Edits to a minibinder against a Nocardia cupin protein

The target is a cupin type-2 domain-containing protein from Nocardia.

Target sequence: MECAHPKSALVARPFDSAAVVGRQGQILTPCITHDRCGTTNISAGLVNMPPGKSSKAHYHARSEIIVVCTEGYAATLIGPDLIPYFHGPGEFMYIPEGVIHVAVNLSPTASLVAVEMRTDPEFDDDVVLSPEYDIRAQSVANELRHSRFAAV

Starting binder sequence: MSTKKPTTPEEYVAQFLGGTEDPEENKRAVAARSPFIRRVTLRGSAAILIELVREGEITKEEAEEIFEYRAGQFDDPEARASAKALFDRLLAAV

Predicted starting complex, target first:
């Protein structure tokens, strides 16, 4: 079905948008999407996680992801071996399509907030859960929090 | 590790919403954050409580009680108003 939304410039205000818990357990606020301004190839929104929380393990079936941390300190566990990649405010994290990952808020006391850009025009349309990694991911996240508590 | 089902707003805040069971500690943590983060945090609490209703973990009435308890930890009228509007809209859709 062809999209009926014409392309238009937009300044999105996140707090005028709904925030919902996504399938992966992160709080999502889609801001720039096909439905809002006719994007064909991209979308962007806020993603946040409460203190001490990690996402479920998942991948995006058809989209690449750029994460820009704006507040807090993150680890993203990447691939079947759950390799941690650390990123904090102002830093960019790239996640290829189809790659298992887990978002970890490293702080037990502060919220993590990031901007995500995705090559899924509807932002959250292609998430696939990979629950077989969840127990190991929680163990890795707990270890990282002990070694890199909030001051990191 | 799985924990037992919480029974009080304090326990829900600690287990699901990123706070502690101590409301005075939570008020201090909230006060230390920027206005932007306070809005993100309380709106996130609203979204999580709605998800718990959808999953059958709490009733709509319980979600209202926990939300108002959590919102009381935010001395920030704009954060409370923004999150309340979101919460009410989402709850009506459940």
């Amino acid at each position: 079905m062809e999209c009926a939304h014409p392309k238009s410039a937009l300044v999105a205000r996140p707090f005028d948008s709904a925030a919902v818990v996504g399938r992966q357990g992160q709080i999502l606020t889609p801001c720039i999407t096909h439905d809002r301004c006719g994007t064909t190839n991209i979308s962007a929104g806020l993603v946040n996680m409460p203190p001490g929380k990690s996402s479920k393990a998942h991948y995006h079936a058809r989209s690449e992801i750029i994460v820009v941390c704006t507040e807090g300190y993150a680890a993203t566990l990447i691939g079947p071996d759950l390799i941690p990649y650390f990123h904090g405010p102002g830093e960019f994290m790239y996640i290829p399509e189809g790659v298992i990952h887990v978002a970890v808020n490293l702080s037990p006391t502060a919220s993590l907030v990031a901007v995500e850009m995705r090559t899924d025009p509807e932002f959250d349309d292609d998430v696939v859960l990979s629950p077989e990694y969840d127990i190991r991911a929680q163990s890795v996240a707990n270890e990282l929090r002990h070694s890199r508590f909030a001051a990191v | 590790m799985s924990t037992k089902k919480p029974t009080t707003p304090e326990e829900y805040v600690a287990q699901f919403l990123g706070g502690t069971e101590d409301p005075e500690e939570n008020k201090r943590a909230v006060a230390a954050r920027s206005p932007f983060i306070r809005r993100v945090t309380l709106r996130g609490s609203a979204a999580i409580l709605i998800e718990l209703v959808r999953e059958g973990e709490i009733t709509k009435e319980e979600a209202e009680e926990i939300f108002e308890y959590r919102a009381g930890q935010f001395d920030d009228p704009e954060a409370r108003a923004s999150a309340k509007a979101l919460f009410d809209r989402l709850l009506a859709a459940v």

All structures here are computer models, and all effects on binding are predicted from them rather than measured.

1. Problem: The starting binder is our first template, meaning the best design so far. Does F16→Y, in its first helix, make it bind the target better? Solution: No, predicted binding stays about the same. Either ring only grazes target P50 and K53, so the added hydroxyl seems to find nothing useful to do. The template keeps F16.

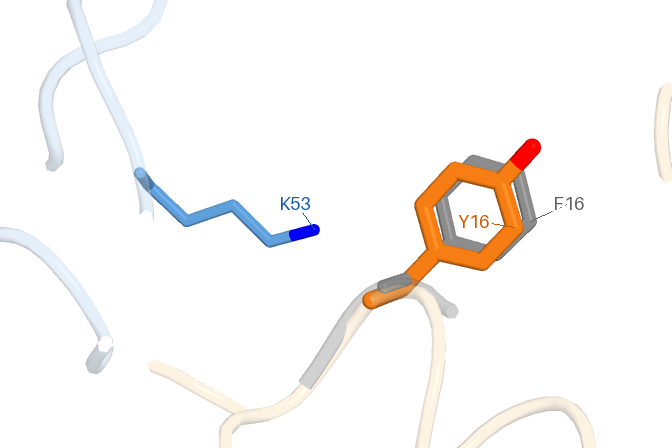
Binder edit F16→Y beside target K53, with the old side chain gray, the new one orange and the target in blue. In every panel, a dashed line is a polar contact in that particular model; the text follows the consensus of the predictions, so the two can differ.

2. Problem: Is the R33→W/F36→V/G44→M design a weaker or stronger partner for the target? Solution: Weaker, the prediction suggests, so the template stands. There, binder loop residue R33 hydrogen-bonds to the backbone of target T109. In helix 3, binder F36 rests against target F15 and L46, while binder G44 skims target I27. The edited binder cannot be placed reliably. A lost hydrogen bond, a missing ring or crowding at position 44 could each contribute.

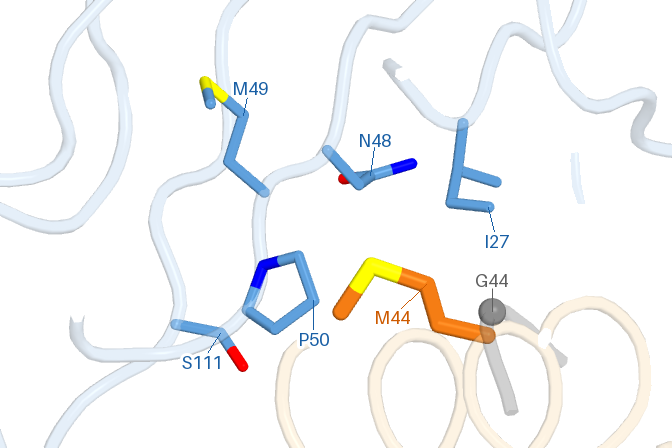
Binder edit G44→M among target I27, N48, M49, P50 and S111.

3. Problem: After L86→V in helix 5, how well does this binder bind? Solution: Probably less well than before, and the edit is dropped. Binder L86 lies against target loop residues A18 and A19. The valine design has no dependable modelled position, but a shorter side chain plausibly struggles to reach these two small alanines.

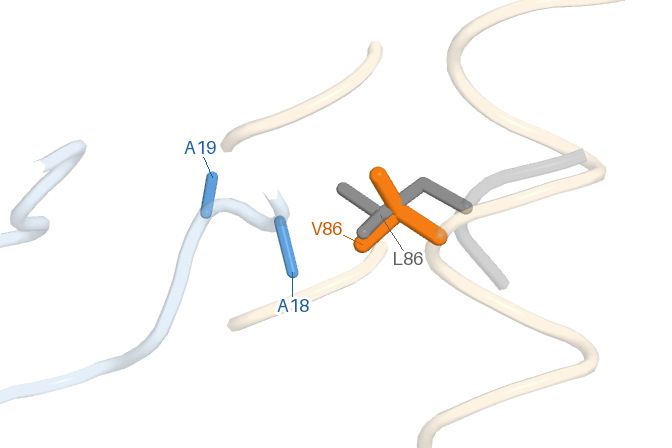
Binder edit L86→V beside target A18 and A19.

4. Problem: Is I48→F, in helix 3, bad news for binding? Solution: Yes, binding is predicted to weaken, so I48 stays. This binder isoleucine makes a hydrophobic contact with target I27. Phenylalanine is also hydrophobic, but its broad, rigid ring may not fit the same space. The model is too uncertain to show where the ring goes.

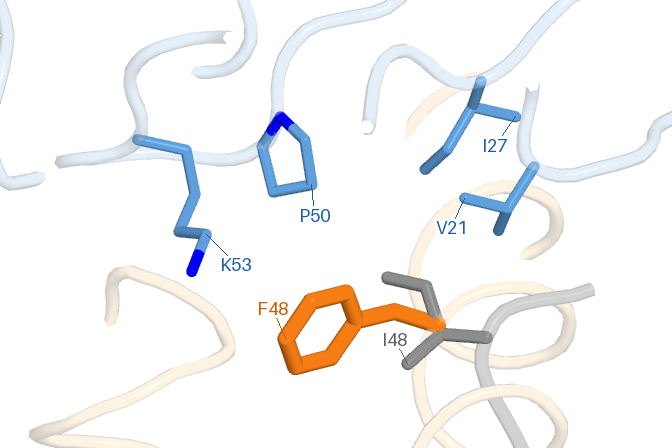
Binder edit I48→F with target V21, I27, P50 and K53.

5. Problem: Does R39→P, also in helix 3, improve binding? Solution: No, this design is expected to bind worse and is set aside. Binder R39 leans on target F15, and no convincing bound arrangement emerges with proline. Proline lacks both arginine's reach and the backbone NH that helps hold a helix together, so it may disturb the contact and the helix alike.

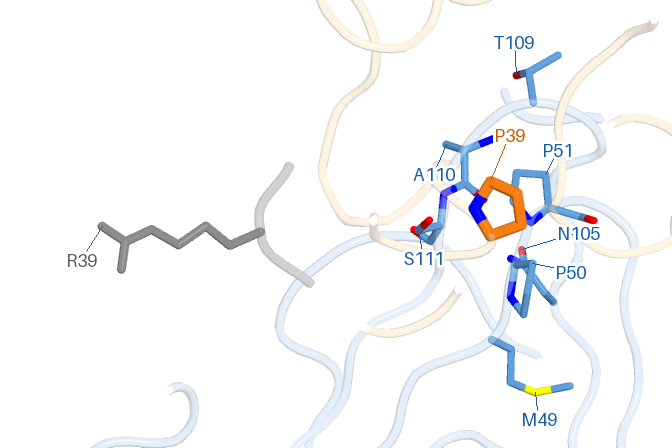
Binder edit R39→P, overlaid on the template's pose, with target residues including P50, T109 and S111.

6. Problem: Does L86→M make the binder a weaker or stronger partner? Solution: Stronger, it appears from the model. Binder M86 keeps leucine's contacts with target A18 and A19. Elsewhere, binder A47 now meets target A19, and binder L90 meets target A18. A long, flexible side chain may let the binder settle closer to this loop, which would also fit the poorer result with short, branched valine. This design becomes the template.

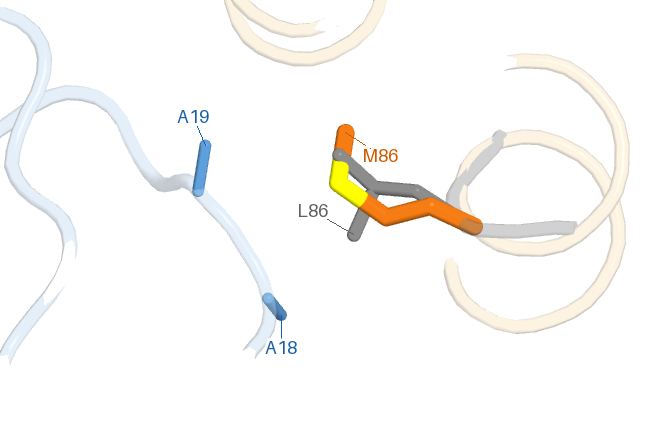
Binder edit L86→M beside target A18 and A19.

7. Problem: How well does the binder hold on after F36→R in helix 3? Solution: Probably far less well, so F36 remains. In the template, this binder ring lies against target F15. The arginine design yields no trustworthy complex, but a likely explanation is that a charged side chain, costly to shield from water, makes a poor substitute in a nonpolar contact between rings.

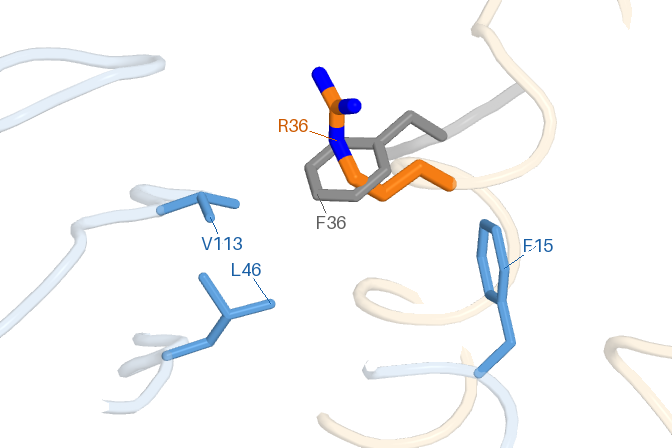
Binder edit F36→R with target F15, L46 and V113.

8. Problem: Does T41→H/E51→W/R89→N spell trouble for binding? Solution: Yes, predicted binding falls sharply, and the template is unchanged. In helix 3, binder T41 hydrogen-bonds to target S111 and binder E51 rests on target V21. Binder R89, in helix 5, only brushes target A18. The new rings might crowd the interface, but the binder's placement is uncertain and no single edit can be blamed.

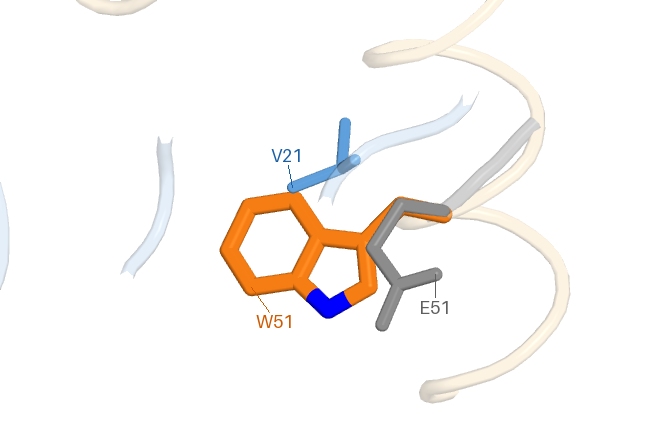
Binder edit E51→W, overlaid on the template's pose, beside target V21.

9. Problem: Does I37→A, in helix 3, make the binder bind better? Solution: Yes, predicted binding rises greatly. Binder I37 touches target strand residues E71 and V113, whereas alanine touches only E71. However, binder loop residue S34 now hydrogen-bonds to target E71 through both backbone and side chain. Removing bulk seems to let these polar groups meet, outweighing the lost hydrophobic contact. The template now carries A37 and M86.

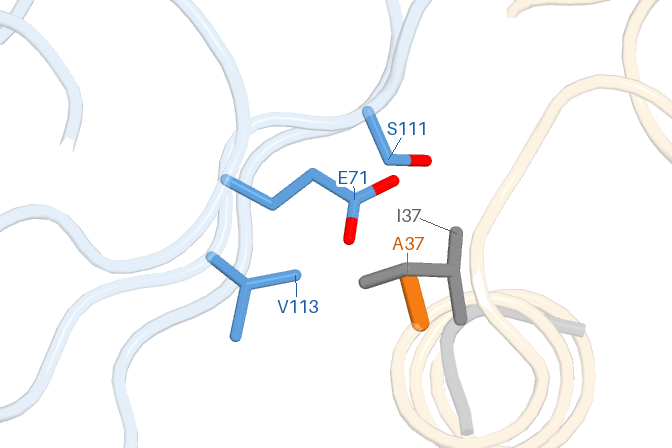
Binder edit I37→A with target E71, S111 and V113.

10. Problem: Is the A37→T design a weaker or stronger partner? Solution: Apparently neither, going by the prediction. Binder T37 keeps alanine's contact with target E71, adds a hydrogen bond to it and reaches target V113. These extra contacts bring no clear gain, perhaps because the hydroxyl must give up water to make them. The position seems to accept either residue smaller than isoleucine, and the template keeps A37.

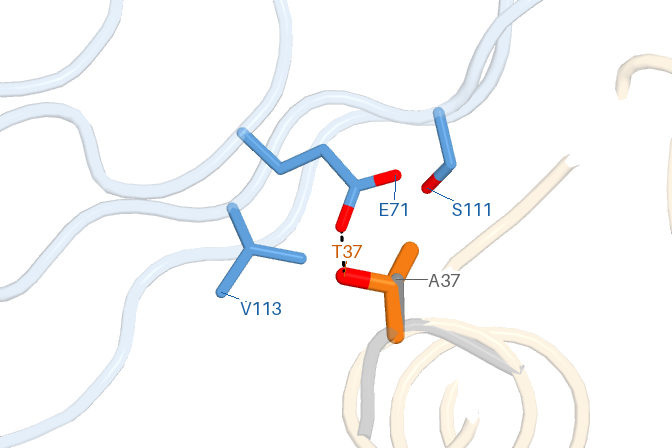
Binder edit A37→T with target E71, S111 and V113.

11. Problem: After E51→Q in helix 3, how well does the binder bind? Solution: Probably about as well as before. Glutamate and glutamine both lie against target V21. They are similar in shape, so this contact likely depends on their shared carbon stem more than on charge. The template retains E51.

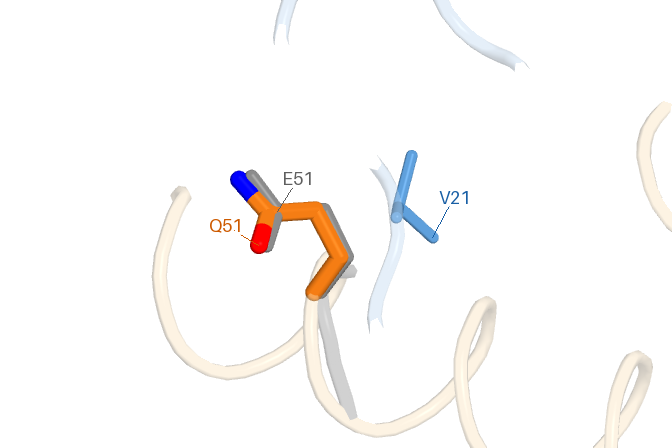
Binder edit E51→Q beside target V21.

12. Problem: Is F36→L/V40→T/R89→V bad news for binding? Solution: Yes, the computed loss is large, and none of these edits is kept. In the template, binder F36 covers target F15 and L46, binder V40 nestles among target F15, N48 and V113, and binder R89 hardly reaches target A18. The new contacts cannot be read with confidence. Removing a ring and adding a hydroxyl could spoil the largely nonpolar patch, though the edits' effects cannot be separated.

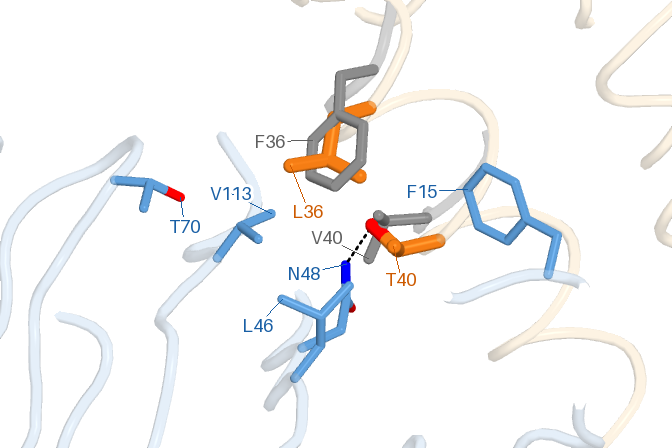
Binder edits F36→L/V40→T with target F15, L46, N48, T70 and V113.

13. Problem: Does R39→M/G44→K/M86→S strengthen binding? Solution: No, predicted binding is much worse, so the template stands. Before editing, binder R39 contacts target F15, binder G44 sits just beside target I27 and N48, and binder M86 meets target A18 and A19. Afterward, the model finds no reliable fit. Lysine may need room that glycine does not, and serine may be too short and polar for the alanines, but none of the edits is tested alone.

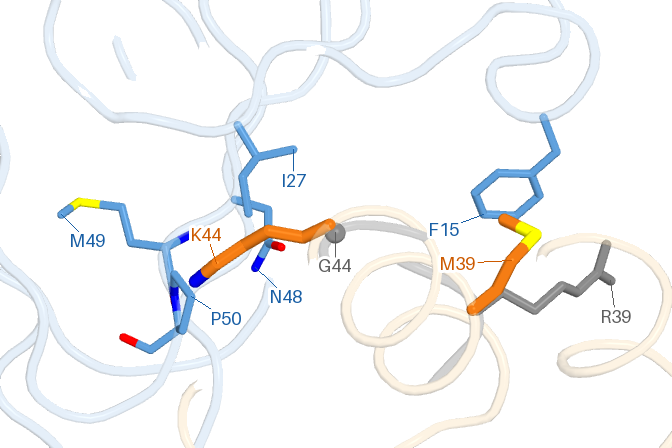
Binder edits R39→M/G44→K, overlaid on the template's pose, with target F15, I27, N48, M49 and P50.

14. Problem: Is the F16→L/R33→N/G44→Y design a weaker or stronger partner? Solution: Far weaker, by prediction, and it is dropped. In this template, binder R33 forms a salt bridge with target E71 and touches target A110. Binder F16 grazes target K53, and binder G44 grazes target I27 and N48. The new arrangement is uncertain, but asparagine cannot keep a salt bridge and tyrosine adds considerable bulk. Methionine, lysine and tyrosine at position 44 all accompany losses, suggesting tight space, although each comes with other edits.

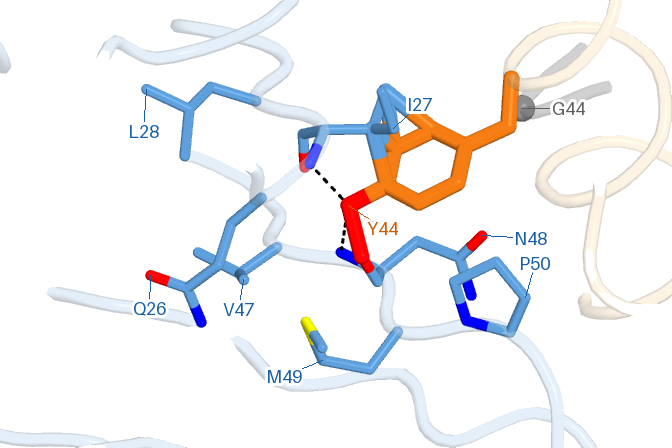
Binder edit G44→Y among target residues including I27, N48 and P50.

15. Problem: How well does the binder bind with A47→L in helix 3? Solution: Probably much less well, so A47 stays. Its methyl group fits against target A19 and V20. Leucine gives no credible docked structure despite being nonpolar too, which suggests that the helix runs too close to the target here for a larger side chain.

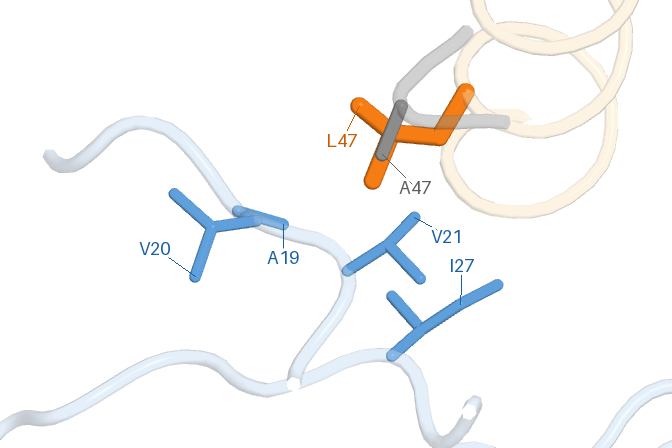
Binder edit A47→L with target A19, V20, V21 and I27.

16. Problem: Does the loop edit S34→H harm binding? Solution: Yes, the expected drop is steep, and the template keeps S34. This binder serine uses both its backbone and its hydroxyl to hydrogen-bond to target E71. Where histidine would sit is unclear. It can form hydrogen bonds too, but its larger ring probably cannot reproduce serine's close approach.

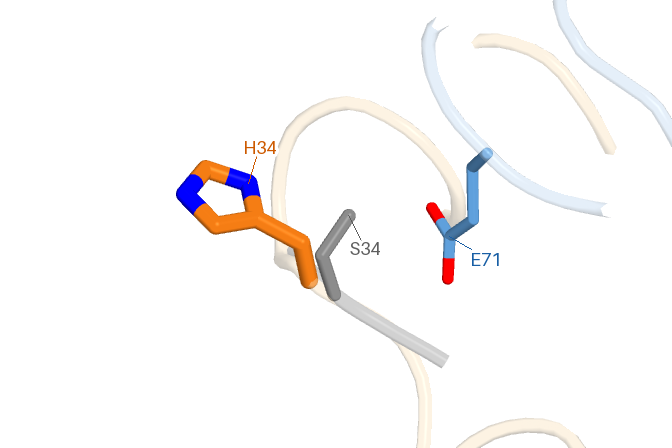
Binder edit S34→H beside target E71.

17. Problem: Does A47→R help the binder bind? Solution: No, modelled binding is far worse, and the edit is discarded. The small binder residue facing target A19 and V20 becomes long and charged, and the complex is no longer well defined. Since nonpolar leucine also fares much worse than alanine, size is the simplest explanation for both.

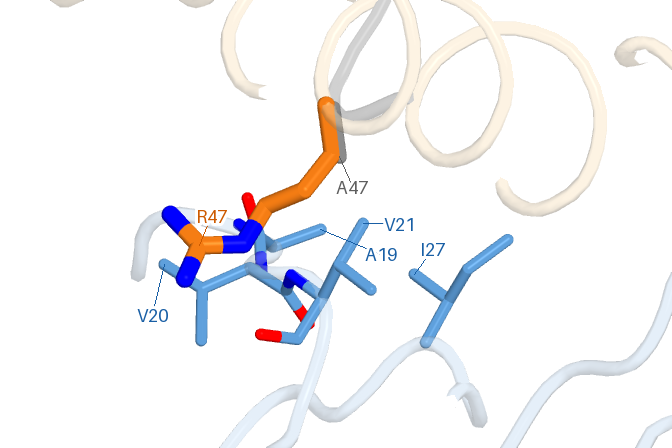
Binder edit A47→R, overlaid on the template's pose, with target A19, V20, V21 and I27.

18. Problem: Is the A37→T/T41→D/E51→Q design a weaker or stronger partner? Solution: Stronger, the model suggests, and it becomes the template. Binder T37 adds a hydrogen bond to target E71 and a contact with target V113. Binder D41 preserves the hydrogen bond to target S111, and binder Q51 stays against target V21. Meanwhile, binder R33 leaves target E71 and A110 to hydrogen-bond with target S111 and the backbone of target T109. A37→T and E51→Q each change little alone, so the gain may come from T41→D or from the edits acting together.

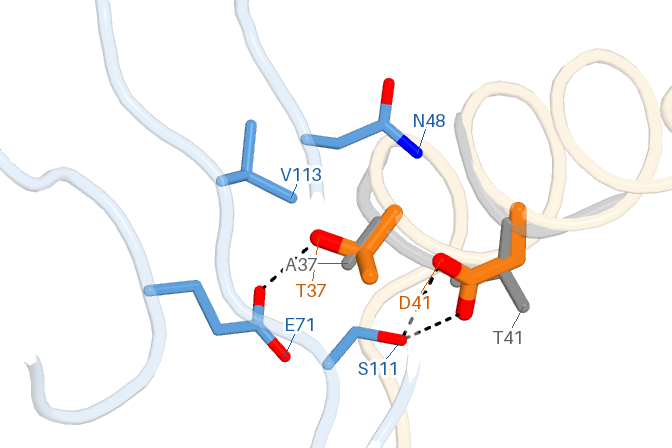
Binder edits A37→T/T41→D with target N48, E71, S111 and V113.

Design 18 is the best overall. It differs from the start by I37→T/T41→D/E51→Q/L86→M and is predicted to bind far better, with a confidently modelled interface.

Final binder sequence: MSTKKPTTPEEYVAQFLGGTEDPEENKRAVAARSPFTRRVDLRGSAAILIQLVREGEITKEEAEEIFEYRAGQFDDPEARASAKAMFDRLLAAV

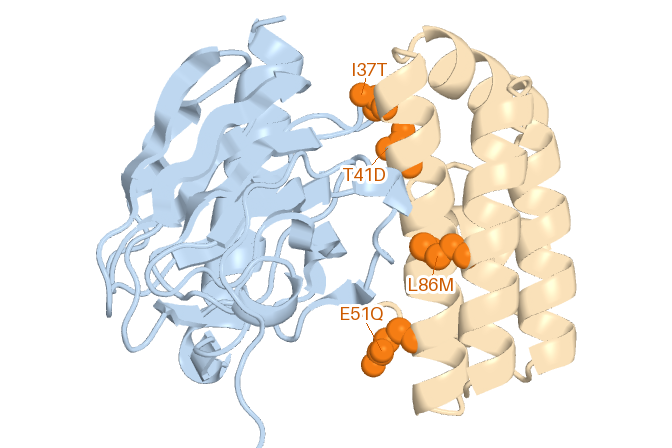
The whole final complex, with the target pale blue, the binder pale orange and side chains that differ from the start shown as orange spheres.

For this target, the predictions favor an interface carried by binder helix 3. Binder F36, R39, V40 and R43 gather around target F15, and are best kept as an aromatic ring at 36, a compact nonpolar residue at 40 and long side chains at 39 and 43. Farther along, they favor tiny binder A47 against target A19 and V20, isoleucine at 48 against target I27, and probably glycine at 44. Binder position 51 accepts glutamate or glutamine. In helix 5, flexible binder M86 suits target A18 and A19, supported by binder L90.

Around target E71 and S111, the predictions favor compact binder residues that make hydrogen bonds or leave room for them: serine at 34, alanine or threonine at 37 and, at least in the final combination, aspartate at 41. Binder Q15, R33 and R43 add hydrogen bonds to target K53, T109 and S17, respectively. The binder changes they disfavor are bulk at 34, 37, 47 and probably 44, arginine at 36, proline at 39, a large ring at 48 and a short side chain at 86.